Target, an ImmA/IrrE family metallo-endopeptidase from Clostridium: MSNLMTYEDLLVYAQNKGLNIKEKKLKFNFKGLYKNSRILINSDIDTDIERKCILIEEIGHHETSFGNIIDYNNLNSKKQELRARRWANEKLIEIKDLICAYNYGVKNKYELADFLGVTEEFLNDTIINYRKKYGICYQIESYLIYFEPNLGILKLV

Starting design, an 84-residue minibinder: DNDFGMITLDEHYDYIMGKLKDPKIKRDGEKLWNFAKNNPEDTPKAEAMLKKLREEAKDSEDGRSLVNLLGFHIQLNKQELARQ

The site combines a helical patch around the target's Tyr102 with strands and loops running from Gly135 to Val157. The binder meets it with its N-terminal loop, helix 1 and helix 4. Below, residues numbered 98 or higher are the target's, and lower numbers are the binder's. All structures and binding outcomes here come from computation, and none has been measured. Each candidate is compared with the baseline, the best design so far.

## Candidate 1

What does isoleucine in place of Asp3, in the binder's loop, do?

Result: Predicted affinity is essentially unchanged, and the baseline stays. Ile3 packs against the target's Lys107, Asn108 and Lys109 and forms a backbone hydrogen bond with Lys107. However, Asn2 and Phe4 lose their contacts with those lysines, which may cancel the gain.

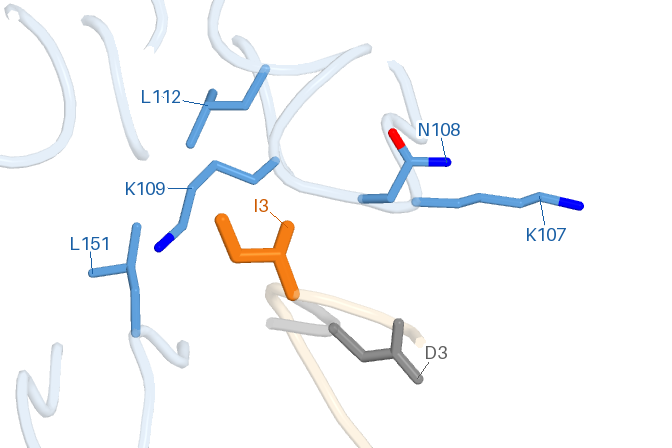
Isoleucine in place of Asp3 near Lys107, Asn108 and Lys109, with the old side chain gray, the new one orange and target residues blue. Here and below, any dashes link polar atoms that lie close in one sampled model; the description keeps to bonds found in a majority of the models.

## Candidate 2

How does methionine in place of the loop's Ile7 fare?

Result: Predicted binding holds level, so the mutation is not kept. Either hydrophobic side chain lies against the target's Tyr146 and Pro149, and the backbone hydrogen bond to Tyr146 persists. Neighboring Met6 adds another, without apparent benefit.

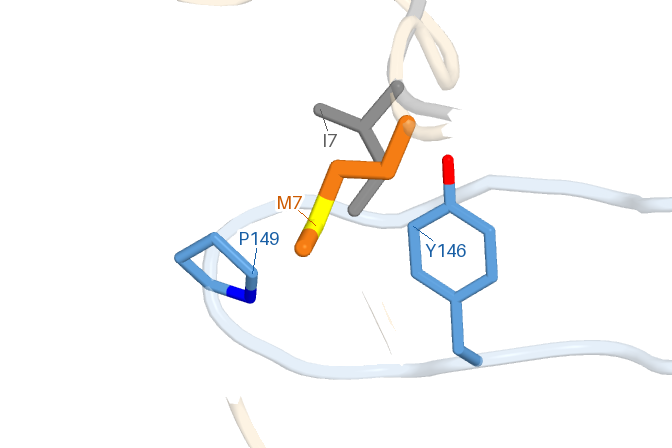
Methionine in place of Ile7, beside Tyr146 and Pro149.

## Candidate 3

What follows from histidine in place of Tyr15 and glutamine in place of Lys19 on helix 1, with glutamine in place of Glu61 and phenylalanine in place of Ser65 on helix 4?

Result: Predicted affinity falls sharply, with no reliable binding arrangement. In the baseline, Tyr15 hydrogen-bonds to the target's Glu148, Lys19 and Glu61 form salt bridges with Glu148 and Arg131 respectively, and Ser65 bonds to Ile136. Removing both charge pairs may hurt, but the mutations cannot be judged separately.

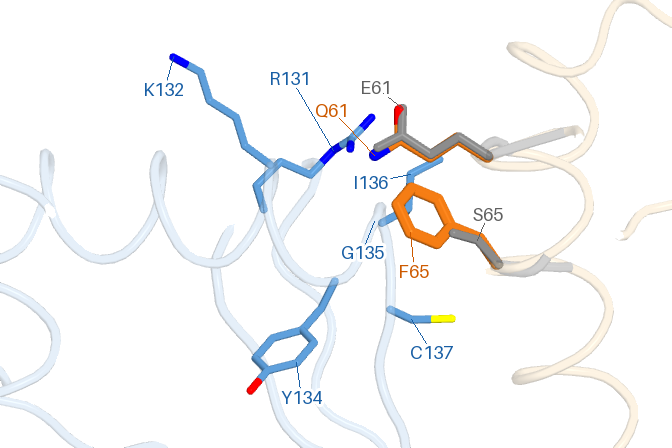
Phenylalanine in place of Ser65 and glutamine in place of Glu61, laid onto the earlier design's pose near Arg131 and Ile136.

## Candidate 4

What about isoleucine in place of Ser65 alone?

Result: This candidate is predicted to bind far more weakly, and its placement is uncertain. Serine's small hydroxyl hydrogen-bonds to the backbone of the target's Ile136. Isoleucine cannot make that bond and probably crowds the spot.

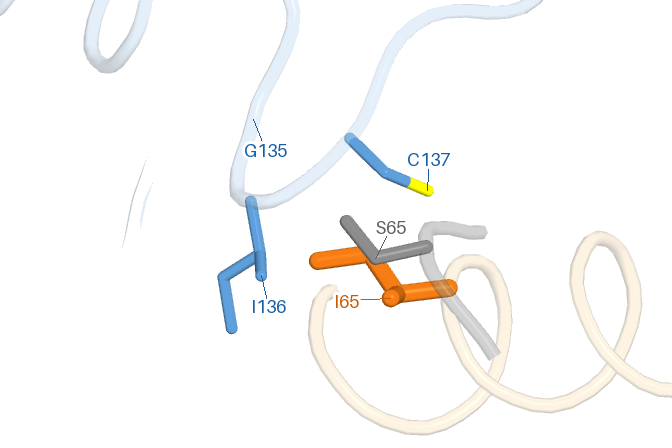
Isoleucine in place of Ser65, near Gly135, Ile136 and Cys137.

## Candidate 5

What happens with valine in place of Phe72, on helix 4?

Result: Predicted affinity falls steeply, and no dependable complex emerges. The original ring rests among the target's Gln139, Tyr143, Leu144, Leu154, Lys155 and Leu156. Valine is likely too short to fill that space.

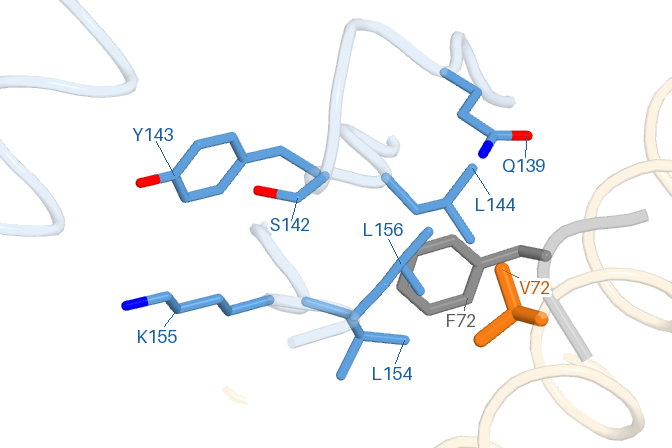
Valine in place of Phe72, facing Gln139, Leu144 and Leu156.

## Candidate 6

How do valine in place of Leu9 (helix 1), methionine in place of Ser65 and isoleucine in place of Gln79 (helix 4) combine?

Result: Much weaker binding is predicted, without a trustworthy pose. Leu9 ordinarily touches the target's Leu154, and Gln79 hydrogen-bonds to the Val157 backbone. Both that bond and Ser65's become impossible, though neither loss is isolated here.

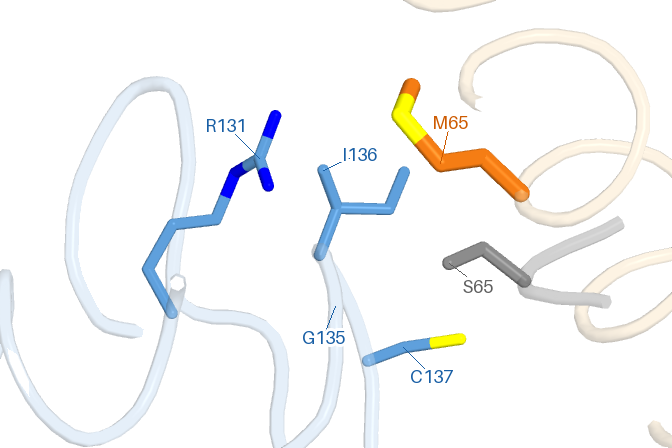
Methionine in place of Ser65, near Arg131 and Ile136.

## Candidate 7

What comes of serine in place of the terminal Asp1, plus aspartate in place of Ser65, phenylalanine in place of Leu69 and histidine in place of Gln75 on helix 4?

Result: Again predicted affinity falls a long way, leaving the pose unresolved. Asp1 and Leu69 only graze the target, while Gln75 hydrogen-bonds to Gln139. Aspartate is polar but larger than serine and charged, so it may fit poorly against Ile136; the other mutations could also contribute.

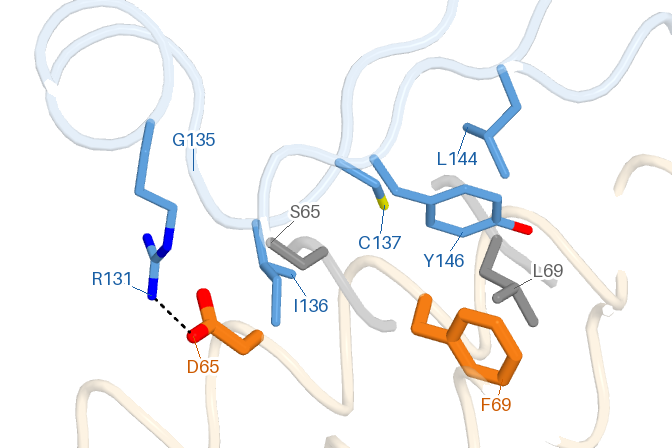
Aspartate in place of Ser65 and phenylalanine in place of Leu69, near Ile136, Cys137 and Leu144.

## Candidate 8

What is the effect of glycine in place of Met6 and methionine in place of Ile7 in the loop, with methionine in place of Leu69?

Result: Predicted affinity rises, making this the baseline. Gly6 gains a backbone hydrogen bond to the target's Tyr146, Met7 keeps isoleucine's contacts, and Met69 remains marginal. Phe4 reaches Ala101 while Asn2 leaves Lys109. Glycine's flexibility may help the loop settle, but candidate 2 gained a similar bond without improving, so the contacts leave the cause open.

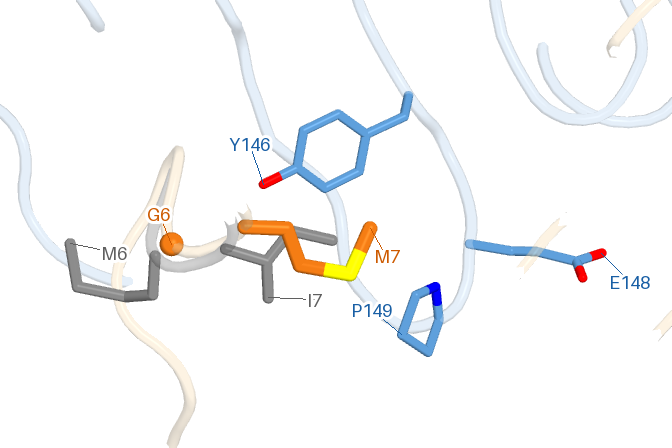
Glycine in place of Met6 and methionine in place of Ile7, beside Tyr146 and Pro149.

## Candidate 9

Where do methionine in place of the loop's Phe4, valine in place of Leu9 and methionine in place of Phe72 lead?

Result: The design is predicted to bind much more weakly, with no credible docking. Phe4 normally nestles among the target's Tyr102, Val106, Leu151 and Ile153. Flexible methionines may substitute poorly for the flat rings, and the shorter Val9 could also matter.

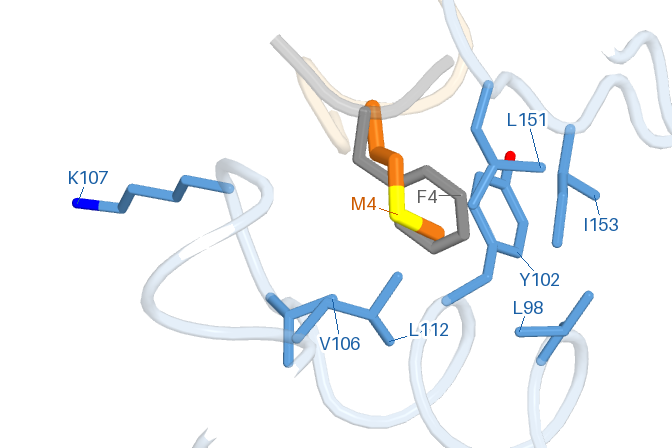
Methionine in place of Phe4, among Tyr102, Val106 and Leu151.

## Candidate 10

What of glutamate in place of Ile16 on helix 1, methionine in place of Glu61 and arginine in place of Gln79?

Result: A large fall in affinity is predicted, and the binder's position is unclear. Charges replace side chains that pack against the target's hydrophobic Ile136 and Leu156, and Met61 cannot form the salt bridge with Arg131. Any of these could be responsible.

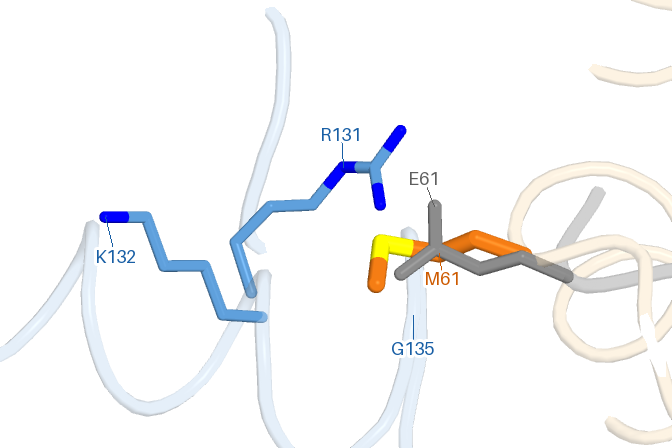
Methionine in place of Glu61, near Arg131 and Gly135.

## Candidate 11

How does valine in place of Phe72 behave in the current baseline?

Result: Predicted affinity falls heavily here too. This time the model shows valine touching the target's Gln139 and Leu156 but losing Tyr143, Leu144, Leu154 and Lys155, consistent with an underfilled pocket. Gln75 also loses its hydrogen bond to Gln139.

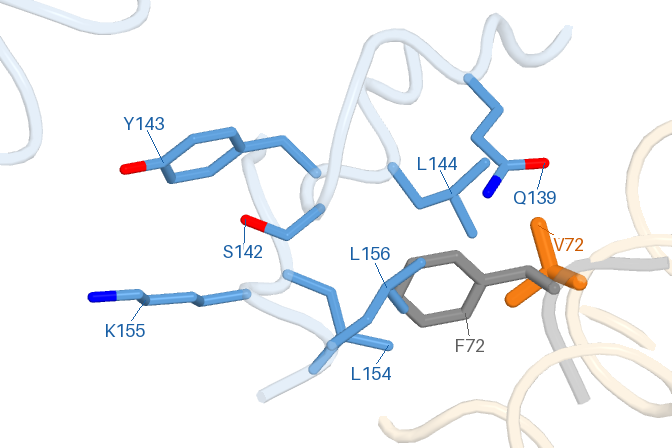
Valine in place of Phe72, with Gln139, Tyr143, Leu144 and Leu156.

## Candidate 12

What do threonine in place of Gly5, glutamate in place of Met7 and alanine in place of Thr8 in the loop do alongside leucine in place of Phe72?

Result: Far weaker binding is predicted, with no firm pose. Gly5 and Thr8 make little contact in the baseline. Likelier causes are the new charge beside the target's Tyr146 and Pro149 or the missing ring at 72, though stiffening the loop may also hurt.

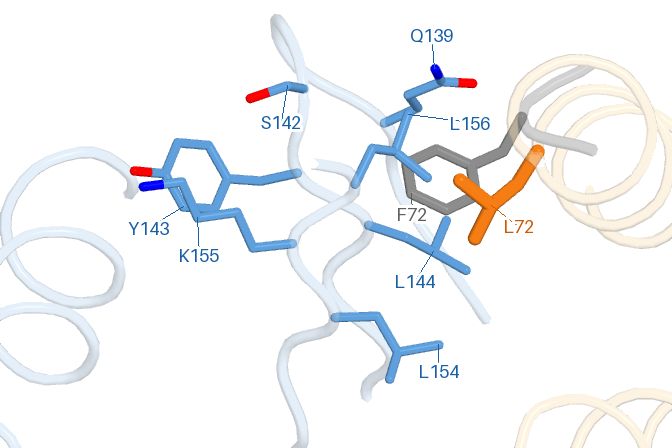
Leucine in place of Phe72, facing Leu144, Leu154 and Leu156.

## Candidate 13

What does glutamine in place of Asn68, on helix 4, change?

Result: This design is predicted to bind more tightly and becomes the baseline. The amide, now on a longer arm, hydrogen-bonds to the target's backbone at Gln139 instead of Cys137. Met69 also settles against Leu144, although Phe4 loses Ala101. The extra reach seems to seat the helix better.

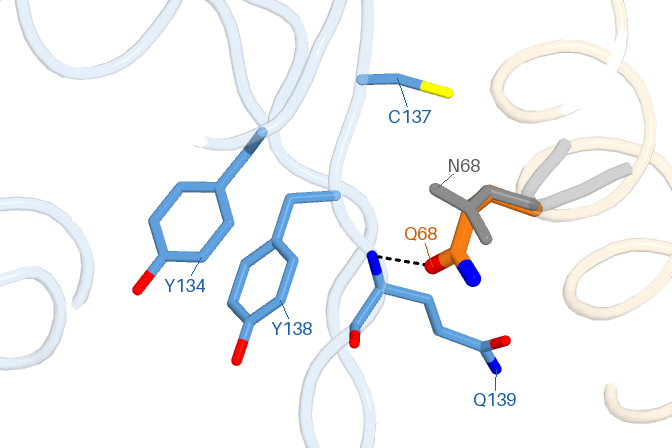
Glutamine in place of Asn68, near Cys137, Tyr138 and Gln139.

## Candidate 14

How do tyrosine in place of Phe4, asparagine in place of Gln68 and isoleucine in place of Met69 fare together?

Result: Predicted affinity falls markedly. Tyr4 hydrogen-bonds to the backbone of the target's Leu98, Asn68 returns to Cys137, and Ile69 packs against Cys137 rather than Leu144. Undoing the previous gain probably contributes, and burying a hydroxyl in a largely hydrophobic pocket may add to the cost.

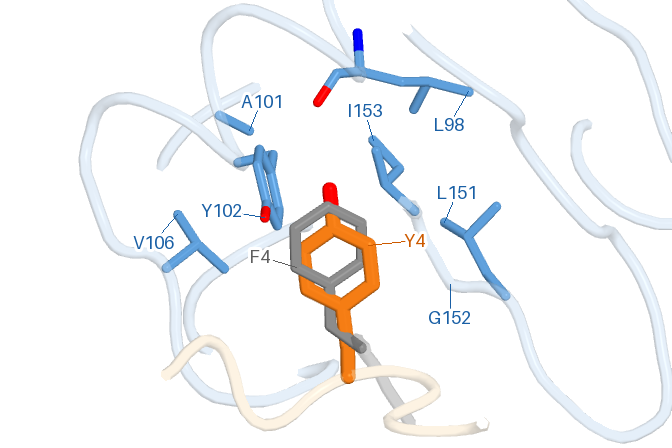
Tyrosine in place of Phe4, near Leu98, Tyr102 and Val106.

## Candidate 15

What happens with glutamine in place of Asn2 and isoleucine in place of Asp3 in the loop, leucine in place of His12 on helix 1 and methionine in place of Gln75?

Result: Tighter binding is predicted, and all four mutations enter the baseline. Gln2 stays peripheral, while Ile3 gains packing against the target's Asn108, Lys109 and Leu151. Leu12 keeps Tyr146 and trades Cys137 for Leu144. Met75 swaps a hydrogen bond to Gln139 for packing, still touching Leu156. Better hydrophobic coverage is a plausible explanation, but no single mutation can be credited, and Ile3 alone was neutral earlier.

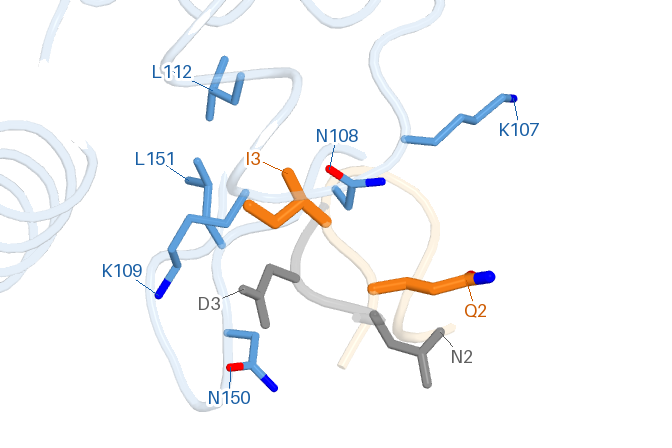
Isoleucine in place of Asp3 and glutamine in place of Asn2, near Asn108, Lys109 and Leu151.

## Candidate 16

What does tyrosine in place of Phe72 do?

Result: Predicted affinity falls, so the baseline stands. The hydroxyl hydrogen-bonds to the target's backbone at Ser142, Tyr143 and Leu156, but the ring loses Leu154 and Lys155. The new bonds apparently fail to repay the lost packing and the cost of stripping water from the hydroxyl.

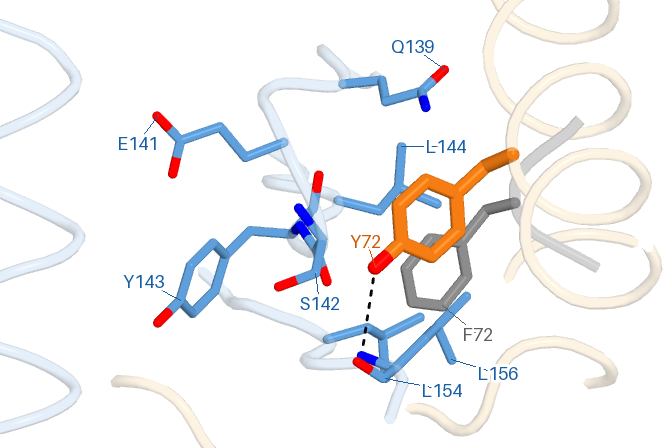
Tyrosine in place of Phe72, near Ser142, Tyr143 and Leu156.

## What the target wants

Candidate 15 is the best overall. It carries the mutations of candidates 8, 13 and 15 and is predicted to bind far more tightly than the starting design.

Final sequence: DQIFGGMTLDELYDYIMGKLKDPKIKRDGEKLWNFAKNNPEDTPKAEAMLKKLREEAKDSEDGRSLVQMLGFHIMLNKQELARQ

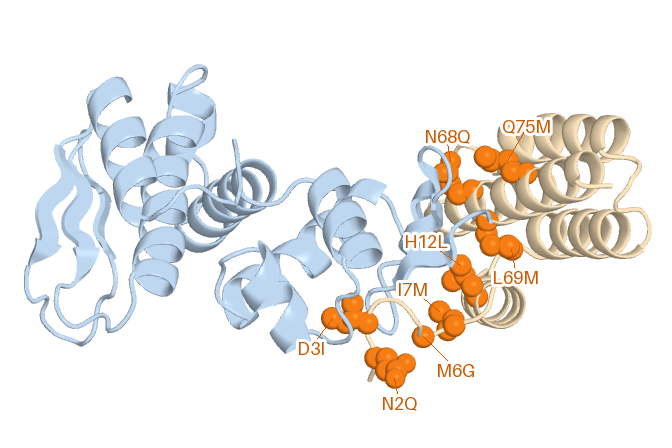
The final complex, with the target pale blue, the binder pale orange and side chains that differ from the start as orange spheres.

The predictions favor phenylalanine at binder position 72, against the target's Leu144, Leu154 and Leu156, where both valine and tyrosine do worse. Phe4 appears to be a second anchor, beside Tyr102 and Val106, though it is never mutated alone. Along the target's exposed backbone, they favor small, polar Ser65 at Ile136 and the longer Gln68 at Gln139.

With less direct evidence, they favor hydrophobic side chains at binder positions 3, 7, 9, 12, 16, 69 and 75, a flexible Gly6, and keeping the polar links from Tyr15 and Lys19 to Glu148, Glu61 to Arg131, and Gln79 to Val157. They argue against bulk at 65, smaller or hydroxyl-bearing replacements for the phenylalanines, and charges on hydrophobic patches.